Researcher: An arginine on one of the target's helices stands out at this site, offering both a charged tip and a long stem to lean against. The target is ADP-ribosyl-(dinitrogen reductase) hydrolase from Pseudomonadota, and the design is an 82-residue minibinder.

Target sequence: MGIIISKQILEKLTDRHGVSEKEVHEAFDNRTGKLLFDLREQHATDPRTQWFIALTNHRRLLKVCFVPREGNVHIRTAYIASDEELRIYRAHGKPSDF

Starting binder: QSEEELKARLAEKFKRESEAAIEAILARSGKESAAARERIRREGRRIVADMRKELLESPEDAALIYNDEMGEFEGIIQNLLR

How do they meet?

Modeller: Every structure and binding outcome here comes from computational prediction, with nothing measured. That arginine is target R16, which forms salt bridges with binder E54 and E72 and lies against binder I76. Most of the interface comes from the binder's third helix, which runs past target E41, T45, R76 and Y79. Its first helix reaches target Q42 and H43. This design begins as the current lead, the best so far, on which each edit is made.

Researcher: What does M51E, in the binder's second helix, do?

Modeller: Computed binding goes down. The methionine only grazes target R16, and although glutamate could in principle pair with an arginine, the variant has no reliable docked position. The cause is therefore unclear, and methionine stays.

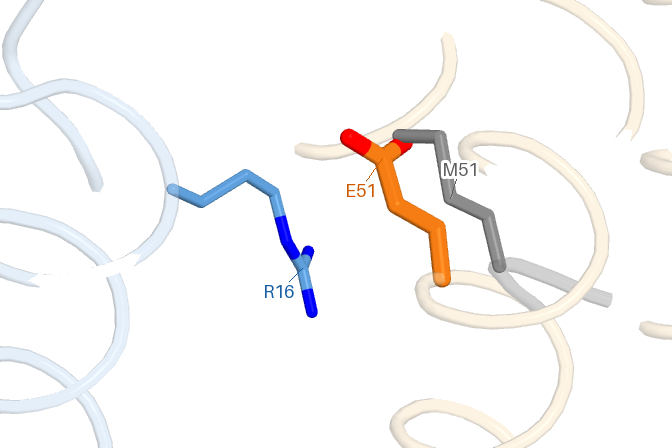
Binder edit M51E near target R16, with the old side chain in gray, the new one in orange and the target residue in blue. In every panel, a dashed line is a polar contact in that particular model; the text follows the consensus of the predictions, so the two can differ.

Researcher: And N67E, in the third helix?

Modeller: It sends computed binding down. The asparagine rests against target E41, while the glutamate variant cannot be placed with confidence. Repulsion between neighbouring acids may contribute, but that is an inference. The current lead is unchanged.

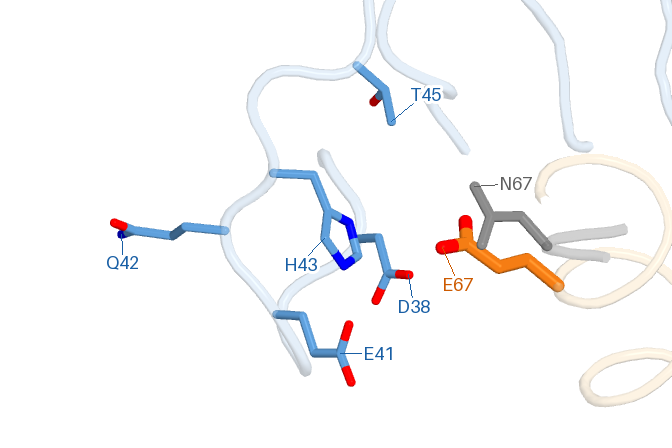
Binder edit N67E with target E41, Q42, H43 and T45.

Researcher: How does E74D, on the same helix, fare?

Modeller: Computed binding stays about level. The glutamate has no consistent partner at this stage, and the shorter aspartate sits near target E85, another acid. That proximity carries no evident cost, but with no gain either, the edit is left behind.

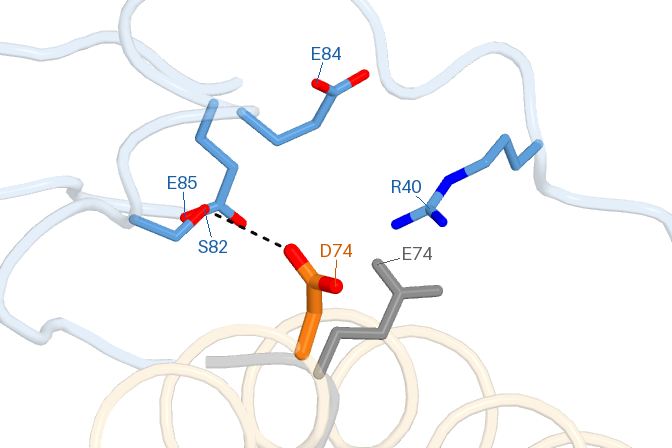
Binder edit E74D with target R40, S82, E84 and E85.

Researcher: What about A63R, early in the third helix?

Modeller: Computed binding goes up. Alanine hardly reaches target H43 and T45, whereas arginine lies against H43, probably thanks to its length. Elsewhere, binder K13 gains contact with target H43, binder M51 settles against target R16, and binder R82 forms a salt bridge with target D83. The benefit may thus be spread across the interface. This variant becomes the current lead.

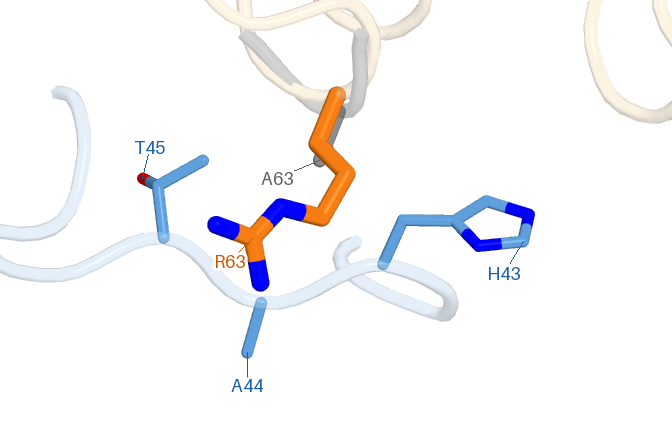
Binder edit A63R with target H43, A44 and T45.

Researcher: What happens with R82A, at the binder's tail?

Modeller: The edit brings computed binding down. Arginine pairs with target D83, but alanine makes no lasting contact, and the binder shifts on the target. This suggests that the charge pair helps pin that end in place. Arginine is retained.

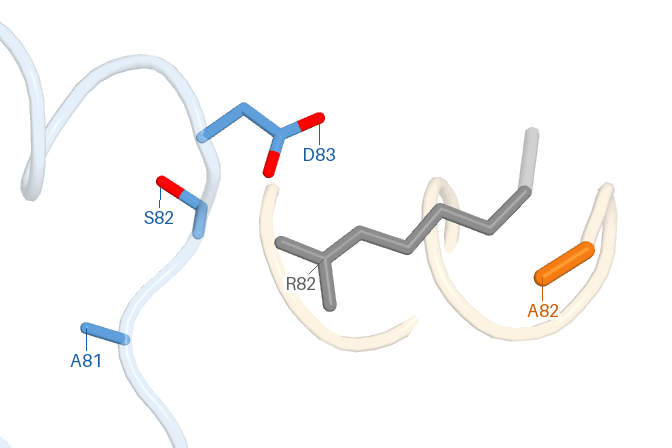
Binder edit R82A with target A81, S82 and D83.

Researcher: And L64E, in the third helix?

Modeller: Computed binding goes down, so leucine stays. It nestles against target T45 and R76, while glutamate forms a salt bridge with target R69 instead. The new charge pair apparently cannot replace leucine's fit against the nonpolar parts of threonine and arginine.

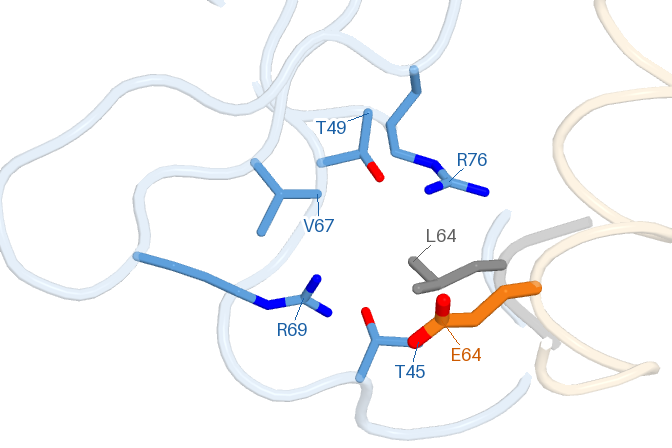
Binder edit L64E with target T45, R69 and R76.

Researcher: What does A11V do in the first helix?

Modeller: With valine, computed binding goes down. Neither side chain touches the target consistently, yet binder K13 loses its contact with target H43, and binder E72 stops resting on target K12 and T77. Binder E69 does gain a salt bridge with target R16. The bulkier, branched valine may disturb how the binder's helices sit together, and the edit is dropped.

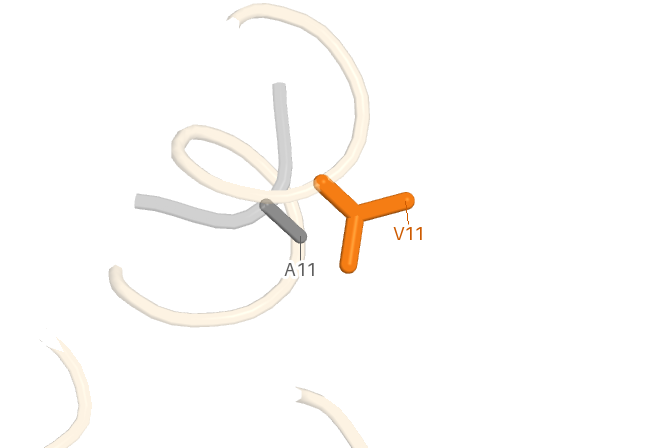
Binder edit A11V, with no target residue near enough to show.

Researcher: How does N67L, in the third helix, turn out?

Modeller: Computed binding goes down sharply. In the current lead, the asparagine hydrogen bonds to the backbone of target H43; with leucine, no trustworthy arrangement of the complex emerges. Leucine is similar in size but has no polar group. Since glutamate also loses, the position seems to suit a small, neutral amide, and asparagine remains.

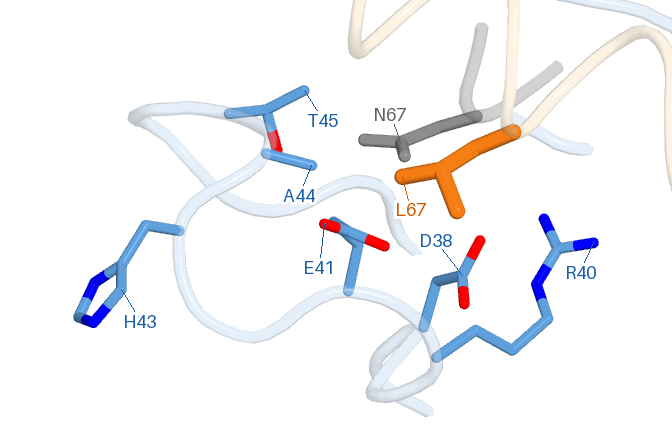
Binder edit N67L with target E41, H43, A44 and T45.

Researcher: What about I47L, in the second helix?

Modeller: This takes computed binding up. Isoleucine has no stable contact with the target, while leucine reaches target R16. Moving the side chain's branch outward plausibly lets it meet the arginine's stem. Binder I76 also gains contact with target H17, and binder N79 gains a hydrogen bond to the backbone of target I80. The current lead now carries I47L and A63R.

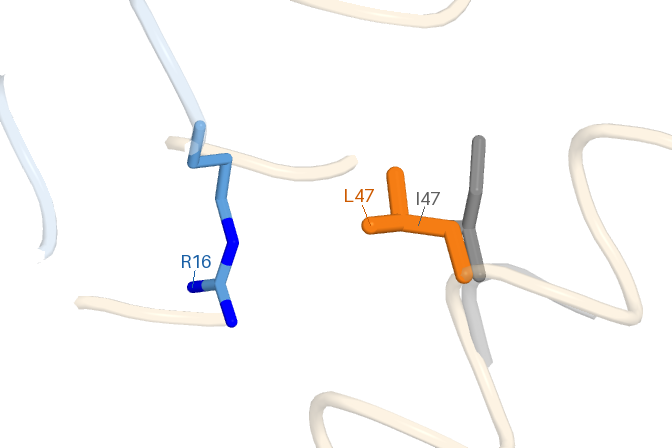
Binder edit I47L with target R16.

Researcher: And N79R, late in the third helix?

Modeller: Computed binding goes a long way down. Asparagine bonds to the backbone of target I80 and touches target S82, but arginine merely brushes target H17 and I80. Binder Q78 also loses its hold on target S82, and binder E72 its hydrogen bond to target H17. Arginine is probably too long for this close polar fit, so asparagine stays.

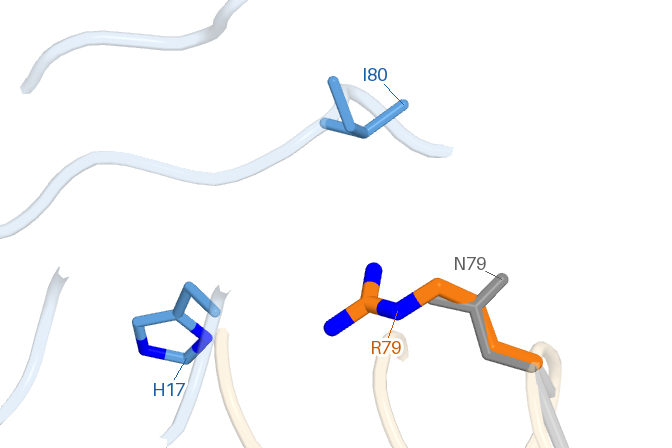
Binder edit N79R with target H17 and I80, the old binder overlaid on the new pose.

Researcher: What comes of L47M, in the second helix?

Modeller: Methionine moves computed binding down. Leucine's contact with target R16 disappears, and methionine finds no steady substitute. With isoleucine also behind leucine, shape appears to matter here beyond being hydrophobic. Leucine is kept.

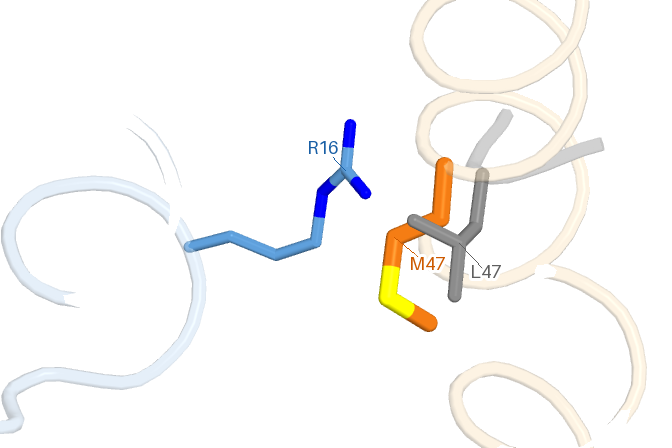
Binder edit L47M with target R16.

Researcher: How about L10N, in the first helix?

Modeller: Computed binding goes down in this variant. Leucine leans on target H43, and asparagine hydrogen bonds to it instead. Binder E69 gains a salt bridge with target R16, while binder E72 loses its hydrogen bond to target H17. Covering the histidine ring may be worth more than a bond that water can also supply. The current lead stands.

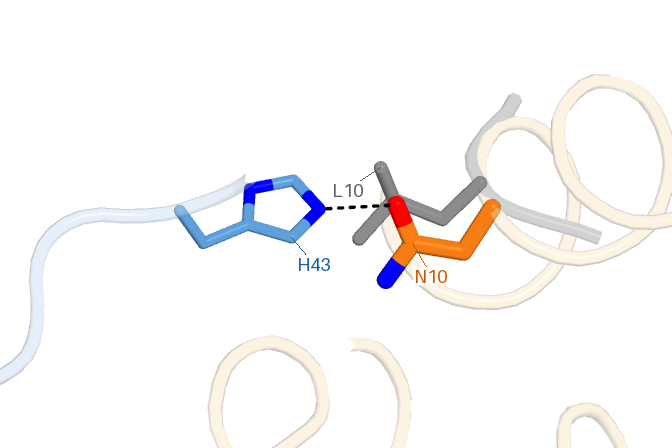
Binder edit L10N with target H43.

Researcher: What does L64N do in the third helix?

Modeller: It drives computed binding far down. Leucine touches both target T45 and R76, but asparagine keeps only T45. The polar amide seems a poor replacement for a hydrocarbon surface spanning those residues, and the edit is discarded.

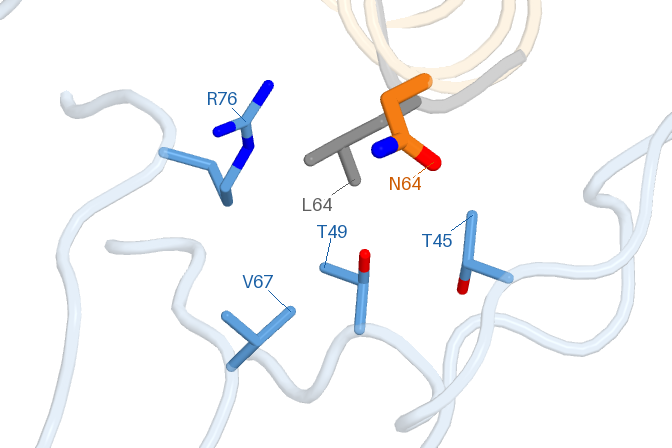
Binder edit L64N with target T45, T49, V67 and R76.

Researcher: And G75A, further along that helix?

Modeller: With alanine, computed binding goes up. Glycine only skims target Y79, S82 and E85, whereas the added methyl group sits against Y79. It likely fills a small gap beside the tyrosine, and alanine also generally favors a helix more than glycine does. G75A joins the current lead.

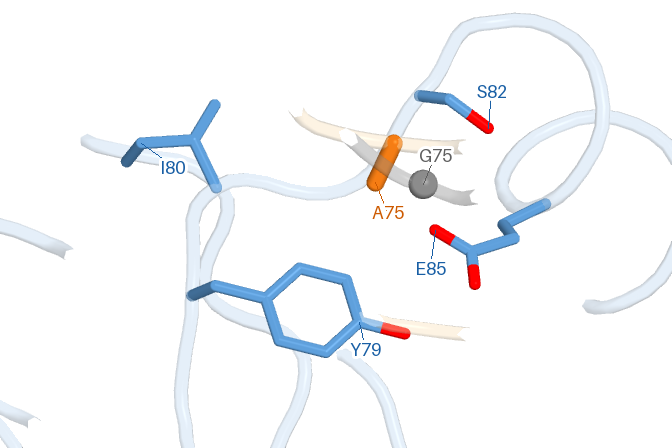
Binder edit G75A with target Y79, I80, S82 and E85.

Researcher: How does L64I, also in the third helix, compare?

Modeller: Computed binding goes down. Isoleucine makes only glancing contact with target T45 and R76, where leucine sits closely, and the backbone hydrogen bond between binder G71 and target Y79 is lost. The two side chains are isomers, so the position of the branch is the likely cause. Leucine remains.

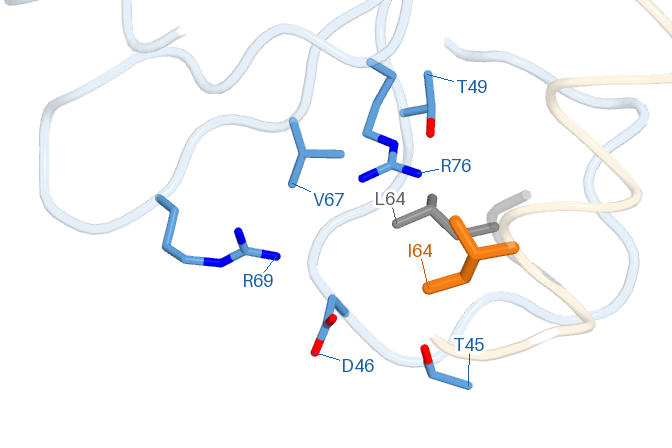
Binder edit L64I with target T45, T49, V67 and R76.

Researcher: What about G71L, midway along that helix?

Modeller: Computed binding is essentially unchanged. Glycine's backbone hydrogen bond to target Y79 gives way to leucine resting on target R40. Binder D68 gains contact with target R76, binder E74 a salt bridge with target R40, and binder Q78 a hydrogen bond to target E84. The gains and the loss may offset each other, and the current lead keeps glycine.

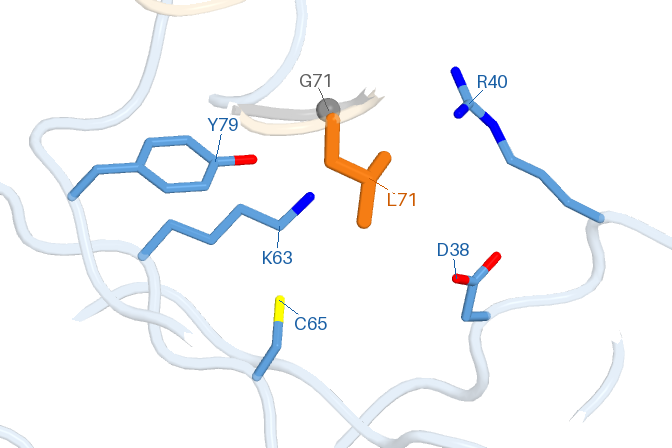
Binder edit G71L with target D38, R40 and Y79.

Researcher: And A62P, near the start of the third helix?

Modeller: The edit moves computed binding up. Neither alanine nor proline has a regular partner on the target, but binder K13 gains contact with target H43, and binder E17 a hydrogen bond to target Q42. Proline is often well tolerated in a helix's first turn, and its rigidity might help position the neighbouring first helix. A62P is carried into the current lead.

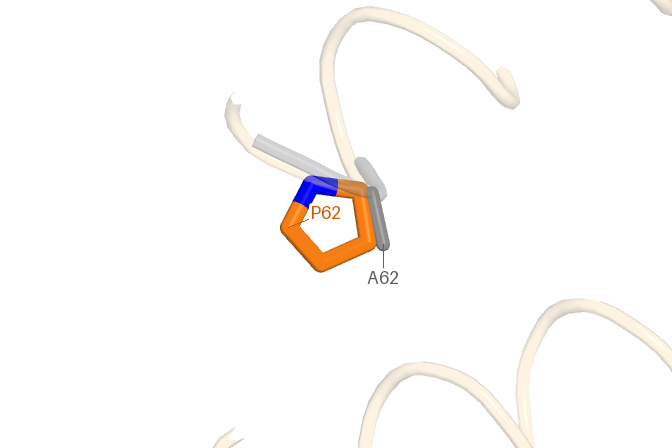
Binder edit A62P, with no target residue near enough to show.

Researcher: What happens with I76Q, in the third helix?

Modeller: Computed binding goes down steeply. Isoleucine lies against target R16 and H17, while glutamine offers just a hydrogen bond to H17. As at binder position 10, a polar bond seems a poor trade for nonpolar cover. Isoleucine stays.

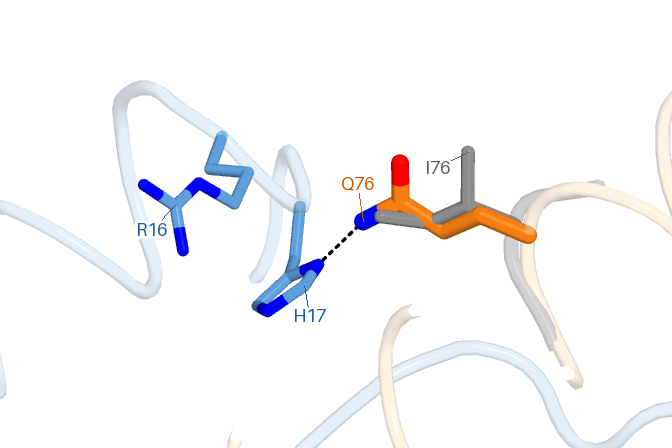
Binder edit I76Q with target R16 and H17.

Researcher: How does L64H, on the same helix, fare?

Modeller: Histidine sends computed binding far down. It touches target T45 and R76 as leucine does, though binder E17 loses its hydrogen bond to target Q42. Those contacts hardly explain so large a fall; a flat, polar ring may simply fit less well. The edit is not kept.

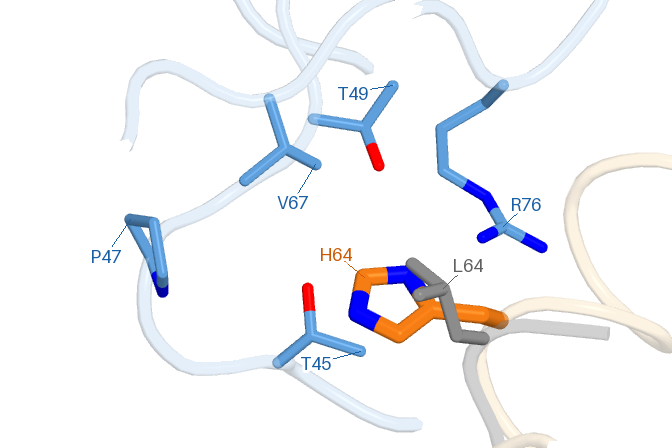
Binder edit L64H with target T45, P47, V67 and R76.

Researcher: Which design is best overall?

Modeller: The one carrying I47L, A62P, A63R and G75A. Its computed binding is far above that of the starting design, and its interface is predicted with confidence.

Final binder: QSEEELKARLAEKFKRESEAAIEAILARSGKESAAARERIRREGRRLVADMRKELLESPEDPRLIYNDEMGEFEAIIQNLLR

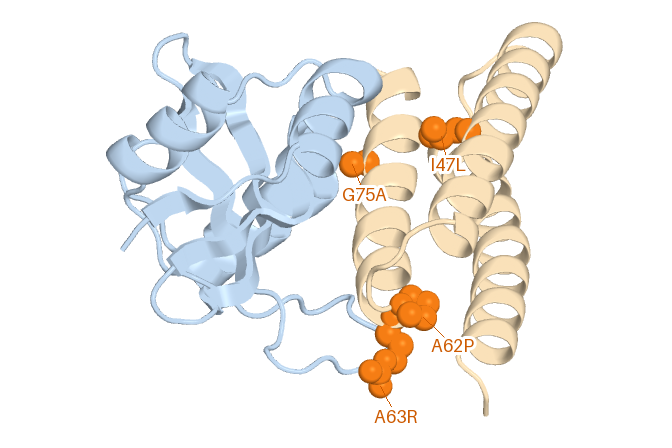
The whole final complex, with the target in pale blue, the binder in pale orange and the side chains that differ from the start as orange spheres.

Researcher: So what does this target want from a binder?

Modeller: The predictions favor a helix bearing well-shaped nonpolar side chains: leucine at binder position 64 against target T45 and R76, isoleucine at 76 against target R16 and H17, and alanine at 75 against target Y79. Around target H43, they favor binder L10 and the long side chain of binder R63. Binder P62 appears to help indirectly. Binder L47 is preferred too, although its contact with target R16 is not a steady feature of the final complex.

Among polar residues, the predictions favor asparagines at binder positions 67 and 79, bonding to the backbone of target H43 and I80 respectively, and binder R82 pairing with target D83. Binder E54 and E72 pair with target R16, and binder E60 and D68 with target R76, though no variant tests those acids.

The predictions argue against making binder positions 10, 64 or 76 polar, even for a new hydrogen bond or salt bridge. They also disfavor the tested replacements of the two asparagines, removal of the terminal arginine, and valine at binder position 11. Even conservative swaps of binder L47 and L64 take computed binding down, which suggests that this surface rewards a side chain's exact shape as well as its chemical class.